Designing an antibody Fv against a YCII-related domain

Our target is a YCII-related domain-containing protein from Actinomycetes, and its sequence may represent just one domain. The site spans two helical stretches and the strand and loop residues beside them.

Target sequence: MEFALLVFGQETDWDRMTPQEREERFTANRAYGRAMTEAGVRIVYGARLARPACAEHEERAGEGVREVGGLWIIDVPSEEEALSWARAMPLSDSGRVEVRRCDGPPRDRESARPPA

Starting antibody Fv: VH: QVQLQQSDAELVKPGASVKISCKASGYTDDFRIFHWVKQKPEQGLEWIGYILPELDLIKYNEKFKGKATLTADKSSSTAYMQLNSLTSEDSAVYFCKMPSPYYWGQGTTLTVSS VL: DIVMTQSQKFMSTSLGNRVSVTCKASQNVYNFLAWFQQKPGQSPKTLIYSASNRFSGVPDRFTGSGSGTDFTLTINNVQSEDLAEYFCQQTYYSTATFGGGTKLEIK

Backbone model:
Amino acid sequence: MEFALLVFGQETDWDRMTPQEREERFTANRAYGRAMTEAGVRIVYGARLARPACAEHEERAGEGVREVGGLWIIDVPSEEEALSWARAMPLSDSGRVEVRRCDGPPRDRESARPPA
Amino acid sequence: QVQLQQSDAELVKPGASVKISCKASGYTDDFRIFHWVKQKPEQGLEWIGYILPELDLIKYNEKFKGKATLTADKSSSTAYMQLNSLTSEDSAVYFCKMPSPYYWGQGTTLTVSS
Amino acid sequence: DIVMTQSQKFMSTSLGNRVSVTCKASQNVYNFLAWFQQKPGQSPKTLIYSASNRFSGVPDRFTGSGSGTDFTLTINNVQSEDLAEYFCQQTYYSTATFGGGTKLEIK
């Protein structure tokens, strides 16, 4: 089953970080992804998202607007397992994660190859 | 260089319990997943389960639920497997490996005999 | 459980030859497959991870190929030290399973 792990609320902490602190955050995220893969979790997609370019969001300064700043899409056997990984995500103090089951139309066939 | 050092071989009586240790050294990642594997002579390898202490995640092969209990000490980078209610069927070499599939411990031989 | 099948329990070859060890999964495991070598009386040693990536220190005469359900370990230019048993392991989802092994003998 595929679940989206949607990451919110880390932008203020990111802006205050030194280059070394940002590299430590990247290192923690890579270790998190590696731990999932080593536990047999298929990572369908993972990305940090840039801030929106929309000027209207800038007018809502502070904590008035929450934006998705990153996501993981993972393939796990159950929602319980997806929640376990979400609880363990390396987050800043202001960071939040939301777990959503992927409930869209079936995606195109993946890993399919013609016979040799 | 990563090393997995397991505790010494055990000779025990049926019905007893044993606790096998696996200490990781030279591994610096934030997440340390320890897998456990059973190998009997002339038989294949069986996956017992894993523990990922930093996430409080433990997973068992259904066959080993109730037989094996996995614990860990994060500060010493040591994982433990306790085997309960031992019978002659539990006589085997037990391996830890970390992270899967990369590094294997040297193995711990368990002999259960009357 | 995902059943891993190594249909060849024994293989016999001569020095310098090429051999292929096969492994078949009962369902799609993507690239979550490892190959390892076990010599008599020793711990297993990892050769290949993620279906095709050689582990550090493994000679380039060992290659892994395949994805999904059909996987192959190829040993080119077989050496005397390659006398061992070879196992595949799938690690997709949490319940890992192993192939039954293939023993390589050198004539």
């Amino acid at each position: 089953m595929e679940f989206a792990l949607l990451v919110f609320g880390q932008e203020t902490d990111w802006d205050r970080m030194t280059p070394q602190e940002r590299e430590e955050r990247f290192t923690a995220n890579r270790a998190y992804g590696r731990a999932m893969t080593e536990a047999g979790v298929r990572i369908v997609y993972g990305a940090r998202l840039a801030r929106p370019a929309c000027a209207e969001h800038e007018e809502r300064a502070g904590e008035g607007v929450r934006e998705v700043g990153g996501l993981w899409i993972i393939d796990v056997p159950s929602e319980e397992e997806a929640l376990s990984w979400a609880r363990a995500m390396p987050l800043s103090d202001s960071g939040r994660v939301e777990v959503r089951r992927c409930d869209g139309p079936p995606r195109d066939r993946e890993s399919a190859r013609p016979p040799a | 260089q990563v090393q997995l050092q397991q505790s010494d071989a055990e000779l025990v009586k049926p019905g007893a319990s044993v606790k096998i240790s696996c200490k990781a050294s030279g591994y610096t990642d934030d997440f340390r997943i320890f897998h456990w594997v059973k190998q009997k002579p002339e038989q294949g390898l069986e996956w017992i389960g894993y523990i990922l202490p930093e996430l409080d995640l433990i997973k068992y092969n259904e066959k080993f639920k109730g037989k094996a209990t996995l614990t860990a000490d994060k500060s010493s980078s040591t994982a433990y497997m306790q085997l309960n209610s031992l019978t002659s069927e539990d006589s085997a070499v037990y391996f830890c490996k970390m992270p899967s599939p990369y590094y294997w411990g040297q193995g711990t031989t368990l002999t259960v005999s009357s | 459980d995902i059943v891993m099948t190594q249909s060849q329990k024994f293989m016999s070859t001569s020095l310098g030859n090429r051999v292929s060890v096969t492994c078949k999964a009962s369902q799609n495991v993507y690239n979550f497959l490892a190959w390892f070598q076990q010599k008599p009386g020793q711990s297993p040693k990892t050769l290949i991870y993620s279906a095709s990536n050689r582990f550090s220190g493994v000679p380039d005469r060992f290659t892994g190929s395949g994805s999904g359900t059909d996987f192959t370990l190829t040993i080119n230019n077989v050496q005397s030290e390659d006398l061992a048993e070879y196992f595949c392991q799938q690690t997709y989802y949490s319940t890992a399973t192993f192939g039954g092994g293939t023993k390589l003998e050198i004539k």

We call the antibody's heavy and light chains HC and LC, and residues without either label belong to the target. Numbering runs sequentially along each chain, with no antibody scheme. All structures here, and all verdicts on whether binding rises, falls or holds, come from computation rather than measurement.

At the start, HC faces the helices, from Ala31 to Ala39 and from Glu81 to Ala88. LC lies over the stretch from Thr37 to Arg42 and reaches Asp75 and Pro77. Each step modifies the best design so far and is compared with it.

We begin with LC F32Y in CDR-L1, where the phenylalanine rests against Thr37, Gly40, Val41 and Arg42. The predicted effect is strongly negative, and the variant has no reliable placement on the target. Tyrosine adds only a hydroxyl, so this snug spot may lack room for it, or a partner to bond with it.

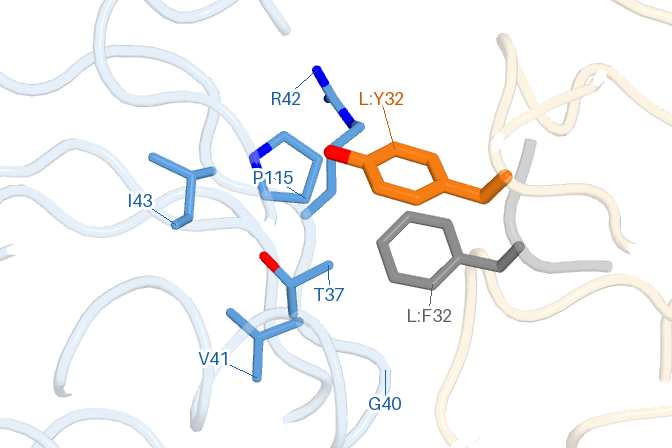
LC F32Y is shown with Thr37, Gly40, Val41 and Arg42, with the old side chain gray, the new one orange and target residues blue. Each close-up shows one of several predicted models, with close polar atoms joined by dashes; only those that persist from model to model count as bonds in the text.

Step two pairs HC L57V with LC S94T. The leucine, in CDR-H2, leans on Trp85, while the serine, in CDR-L3, only grazes Glu81. The result is a large predicted loss, with no dependable model of the complex. The shorter valine might reach Trp85 less well, but we cannot separate the two substitutions here.

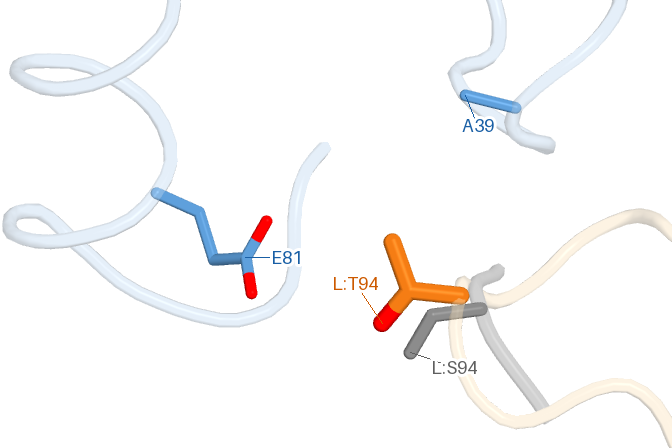
LC S94T is shown with Ala39 and Glu81.

Next come HC I33V and HC S100V. In CDR-H1, the isoleucine covers Glu38 and Ala39, and in CDR-H3 the serine just brushes Glu38. The modelled interface deteriorates sharply, and the antibody's position becomes uncertain. Both substitutions alter the surroundings of Glu38, so either or both could be responsible.

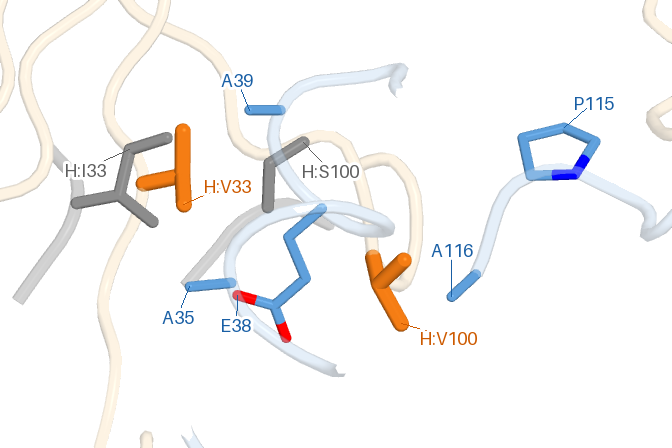
HC I33V and HC S100V are shown with Ala35, Glu38 and Ala39.

Step four combines HC F31D with HC S100V. The CDR-H1 phenylalanine lies across Ala31, Tyr32 and Ala35, and the serine again sits at the edge of Glu38. The modelled interaction gets much weaker, with no convincing arrangement of the partners. A charge seems ill suited to that nonpolar patch, though this pair alone cannot establish the cause.

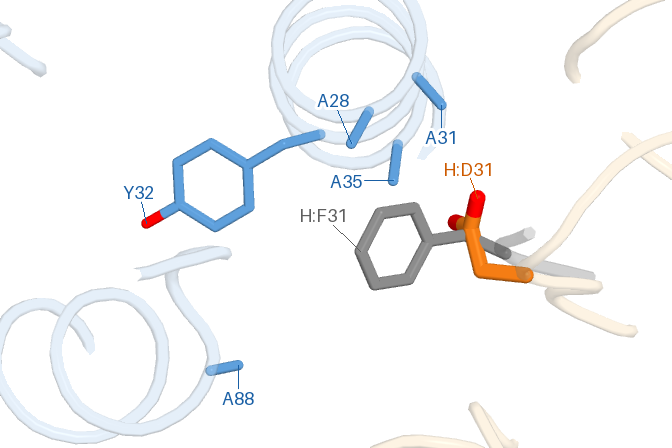
HC F31D, overlaid on the earlier design's pose, is shown with Ala31, Tyr32 and Ala35.

Now consider HC L55Y, in CDR-H2, where the leucine touches Trp85 and Ala88. This brings a predicted gain, and we carry it forward. The tyrosine keeps Ala88, trades Trp85 for Tyr32 and Ala35, and hydrogen bonds to the backbone of Tyr32. Nearby, HC Phe31 leaves Tyr32 and picks up Arg34 and Glu38. The likely advantage is a longer side chain that spans both helices and anchors its polar tip.

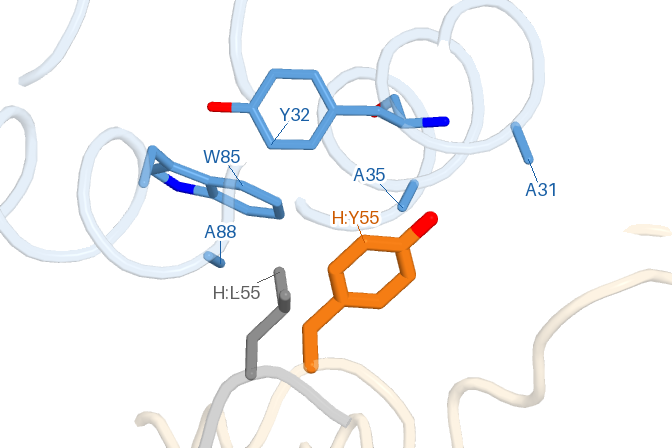
HC L55Y is shown with Ala31, Tyr32, Ala35, Trp85 and Ala88.

On this new background, step six makes HC F31D alone. The ring now contacts Ala31, Arg34, Ala35 and Glu38. We see a large predicted loss, and no trustworthy complex emerges. So this substitution is damaging by itself. Aspartate could in principle pair with Arg34, but it probably sacrifices too much packing and brings a negative charge close to Glu38.

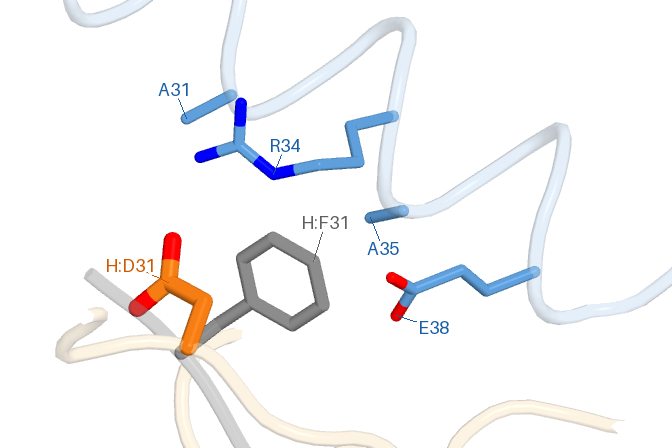
HC F31D is shown with Ala31, Arg34, Ala35 and Glu38.

Step seven joins HC S100V to LC Y30G. In the best design so far, the serine touches Glu38 and hydrogen bonds to it, and the CDR-L1 tyrosine does the same with Arg42. The predicted effect is heavily negative, leaving the binding arrangement unresolved. Glycine removes the ring beside Arg42 and valine removes the serine's hydroxyl, but their shares of the loss are unknown.

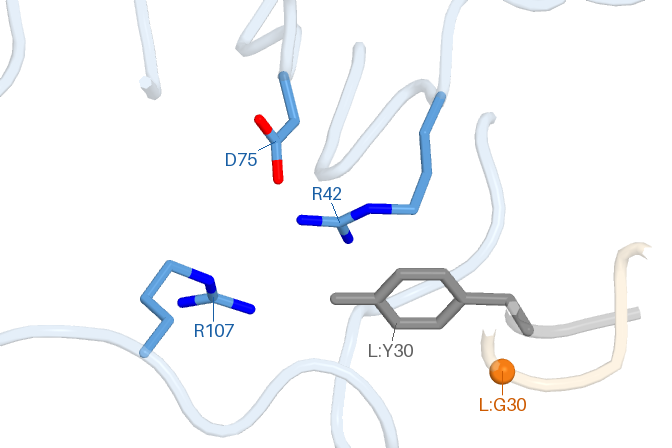
LC Y30G is shown with Arg42, Asp75 and Arg107.

We turn to CDR-L3 with LC Y92R and LC Y93A. LC Tyr92 lies against Arg42 and Asp75 and hydrogen bonds to the latter. LC Tyr93 rests on Val76 and Pro77, while its backbone bonds to that of Gly40. The modelled interface deteriorates badly, and no placement is credible. Arginine might complement Asp75, but it would also approach the positive Arg42, and alanine covers little surface. Either could matter.

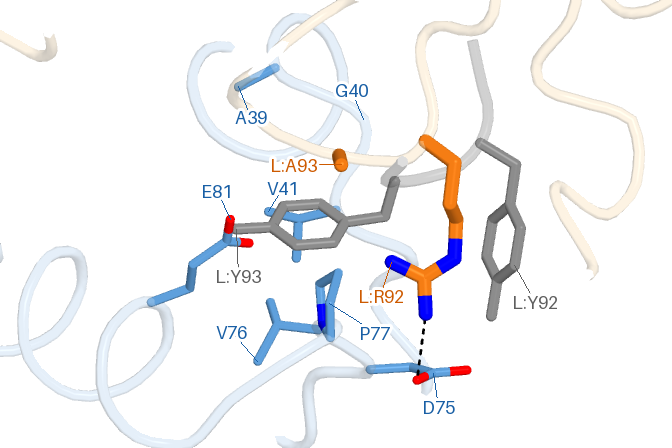
LC Y92R and LC Y93A are shown with Gly40, Asp75, Val76 and Pro77.

Step nine revisits LC F32Y, now with HC Tyr55 present. The phenylalanine here contacts Gly40, Val41 and Arg42. Once again the modelled interaction gets much weaker. This time we can see that the tyrosine retains only Arg42, which supports the idea that the hydroxyl keeps the ring from settling against Gly40 and Val41.

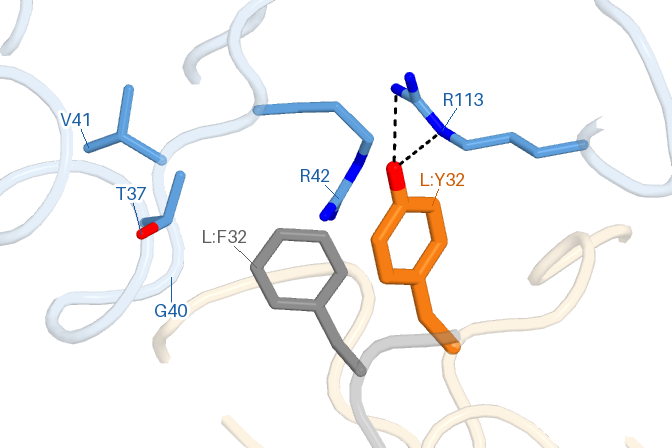
LC F32Y is shown with Thr37, Gly40, Val41 and Arg42.

Then we have LC Y93S alone, replacing the tyrosine that sits on Val76 and Pro77 and makes the backbone bond to Gly40. A large predicted loss follows. The serine holds no consistent contact with the target, even though it has the same backbone atoms and also carries a hydroxyl. The ring's bulk is probably what seats this part of the loop.

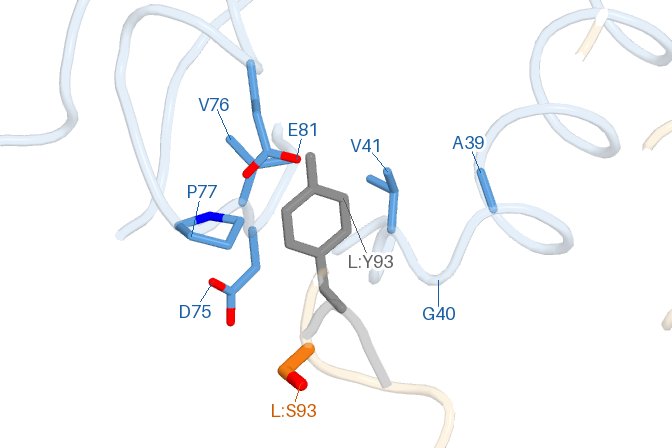
LC Y93S is shown with Gly40, Asp75, Val76 and Pro77.

Step eleven makes HC P99G and HC S100V together in CDR-H3. Both original residues press against Glu38, and the serine also hydrogen bonds to it. The modelled interface improves, and both substitutions are carried forward. The glycine hardly reaches Glu38, the valine contacts it without the hydrogen bond, and HC Asp29 now lies near its like charge. These contacts do not explain the gain. Perhaps glycine frees the loop to accommodate valine, but neither is tested alone. Notice that HC S100V also appears in earlier losing pairs, so a pair's result need not describe each member.

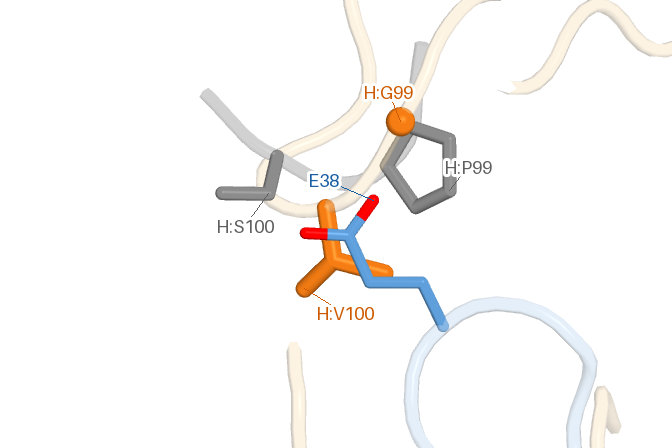
HC P99G and HC S100V are shown with Glu38.

From that design, step twelve makes HC I33V, shortening the side chain that covers Glu38 and Ala39. The predicted effect is negative. Valine keeps Glu38 and adds a backbone hydrogen bond to it, but loses Ala39. Around it, HC Arg32 forms a salt bridge with Glu38 while approaching the like charge of Arg34, and HC His35 bonds to the Glu38 backbone. HC Asp29 moves away from Glu38, HC Asp30 leaves Ala31, and HC Phe31 leaves Arg34. The new polar contacts apparently fail to make up for the lost packing and the close positive charges.

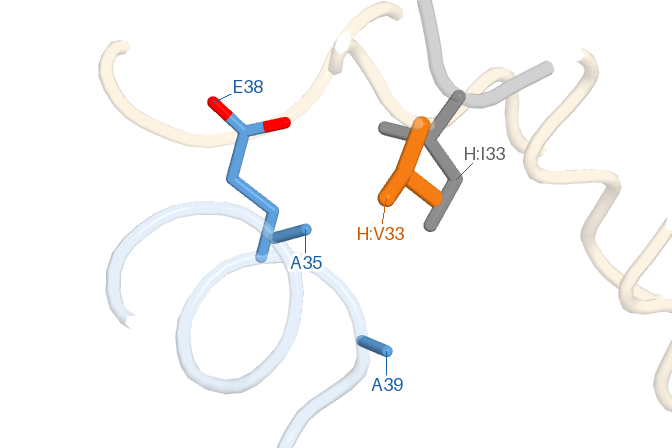
HC I33V is shown with Ala35, Glu38 and Ala39.

Step thirteen takes HC L57V by itself, with the leucine now spanning Ser84, Trp85 and Ala88. The modelled interaction gets weaker. Valine reaches only Trp85, although HC Lys59 gains packing against Glu81. Leucine's extra length seems necessary to cover this face of the helix.

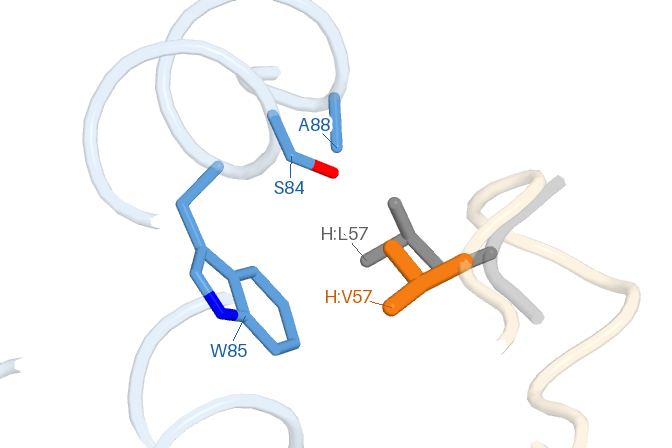
HC L57V is shown with Ser84, Trp85 and Ala88.

Step fourteen combines HC L57V with LC S94T. The leucine has those same contacts, and the serine now touches Pro77. This is a predicted loss too, though milder than the same pair causes in the starting design. Valine again keeps only Trp85, while the threonine touches Pro77 and Glu81, and HC Lys59 also meets Glu81. Since HC L57V is unfavorable alone, it could account for the result, and the threonine does not rescue it.

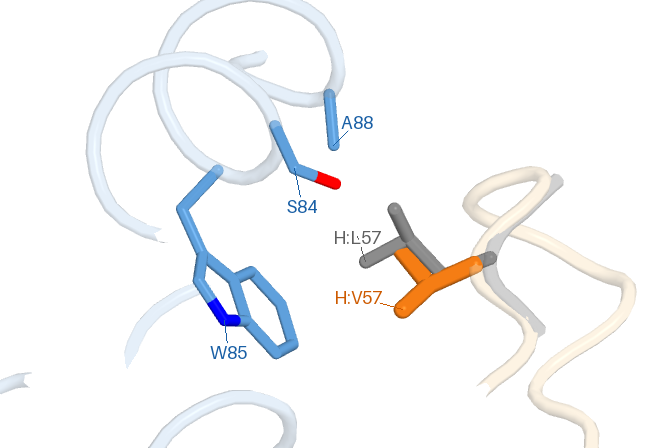
HC L57V is shown with Ser84, Trp85 and Ala88.

In step fifteen we make HC G99E and LC Y92N. The glycine is only just in contact with Glu38, while the tyrosine rests on Asp75 and hydrogen bonds to it. The modelled interface deteriorates severely, and the antibody cannot be placed with confidence. Glutamate could repel Glu38, and asparagine may be too short to stand in for tyrosine, but neither explanation is isolated.

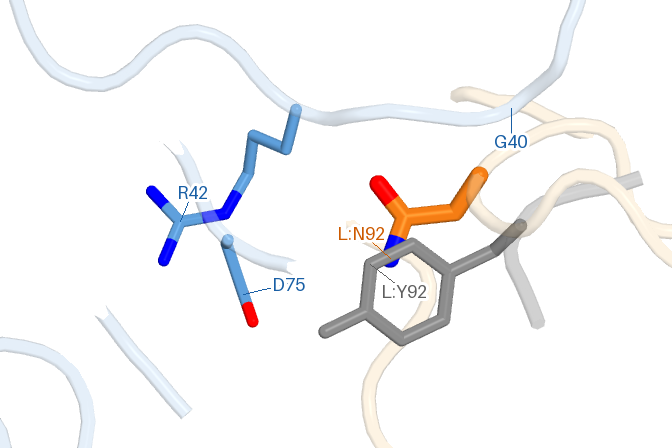
LC Y92N, overlaid on the earlier design's pose, is shown with Gly40, Arg42 and Asp75.

The best design overall is therefore the one from step eleven, carrying HC L55Y, HC P99G and HC S100V. It shows a large predicted gain over the start, and confidence in its modelled interface is moderate.

Final antibody Fv: VH: QVQLQQSDAELVKPGASVKISCKASGYTDDFRIFHWVKQKPEQGLEWIGYILPEYDLIKYNEKFKGKATLTADKSSSTAYMQLNSLTSEDSAVYFCKMGVPYYWGQGTTLTVSS VL: DIVMTQSQKFMSTSLGNRVSVTCKASQNVYNFLAWFQQKPGQSPKTLIYSASNRFSGVPDRFTGSGSGTDFTLTINNVQSEDLAEYFCQQTYYSTATFGGGTKLEIK

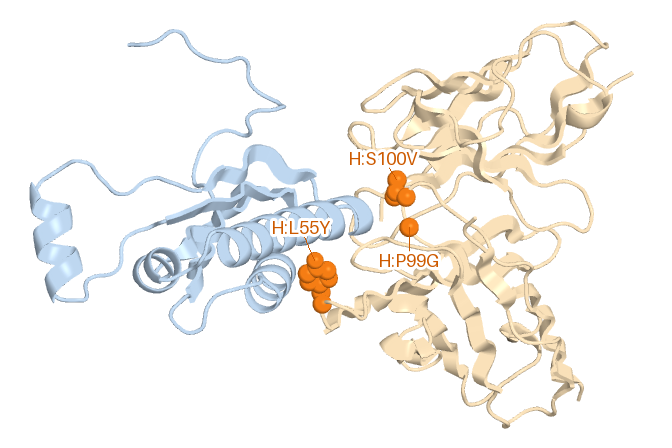
The whole final complex is shown with the target pale blue, the binder pale orange and the side chains that differ from the start as orange spheres.

So what does this target want? Along the helices, the predictions favor substantial nonpolar and aromatic side chains: HC Phe31 over Ala31 and Ala35, HC Ile33 reaching Ala39, and HC Leu57 across Ser84, Trp85 and Ala88. They favor tyrosine at HC 55, spanning the helices and bonding to the backbone of Ala31 and Tyr32. Beside Glu38, they favor HC Gly99 and HC Val100 as a pair. Salt bridges from HC Asp29 and HC Asp30 to Arg34, and from HC Lys59 to Glu81, flank this packing, though their value is untested.

On the light chain, the predictions favor phenylalanine at LC 32 against Gly40 and Val41, and tyrosine at LC 93 against Pro77. LC Tyr30 at Arg42 and LC Tyr92 at Asp75 also look worth keeping, although they are only replaced in pairs. The models argue against shortening HC 33, HC 57 or LC 93, adding a hydroxyl at LC 32, and placing an acid at HC 31 or, less certainly, HC 99. Above all, they favor keeping the target's surface well covered, with hydrogen bonds added where the packing already fits.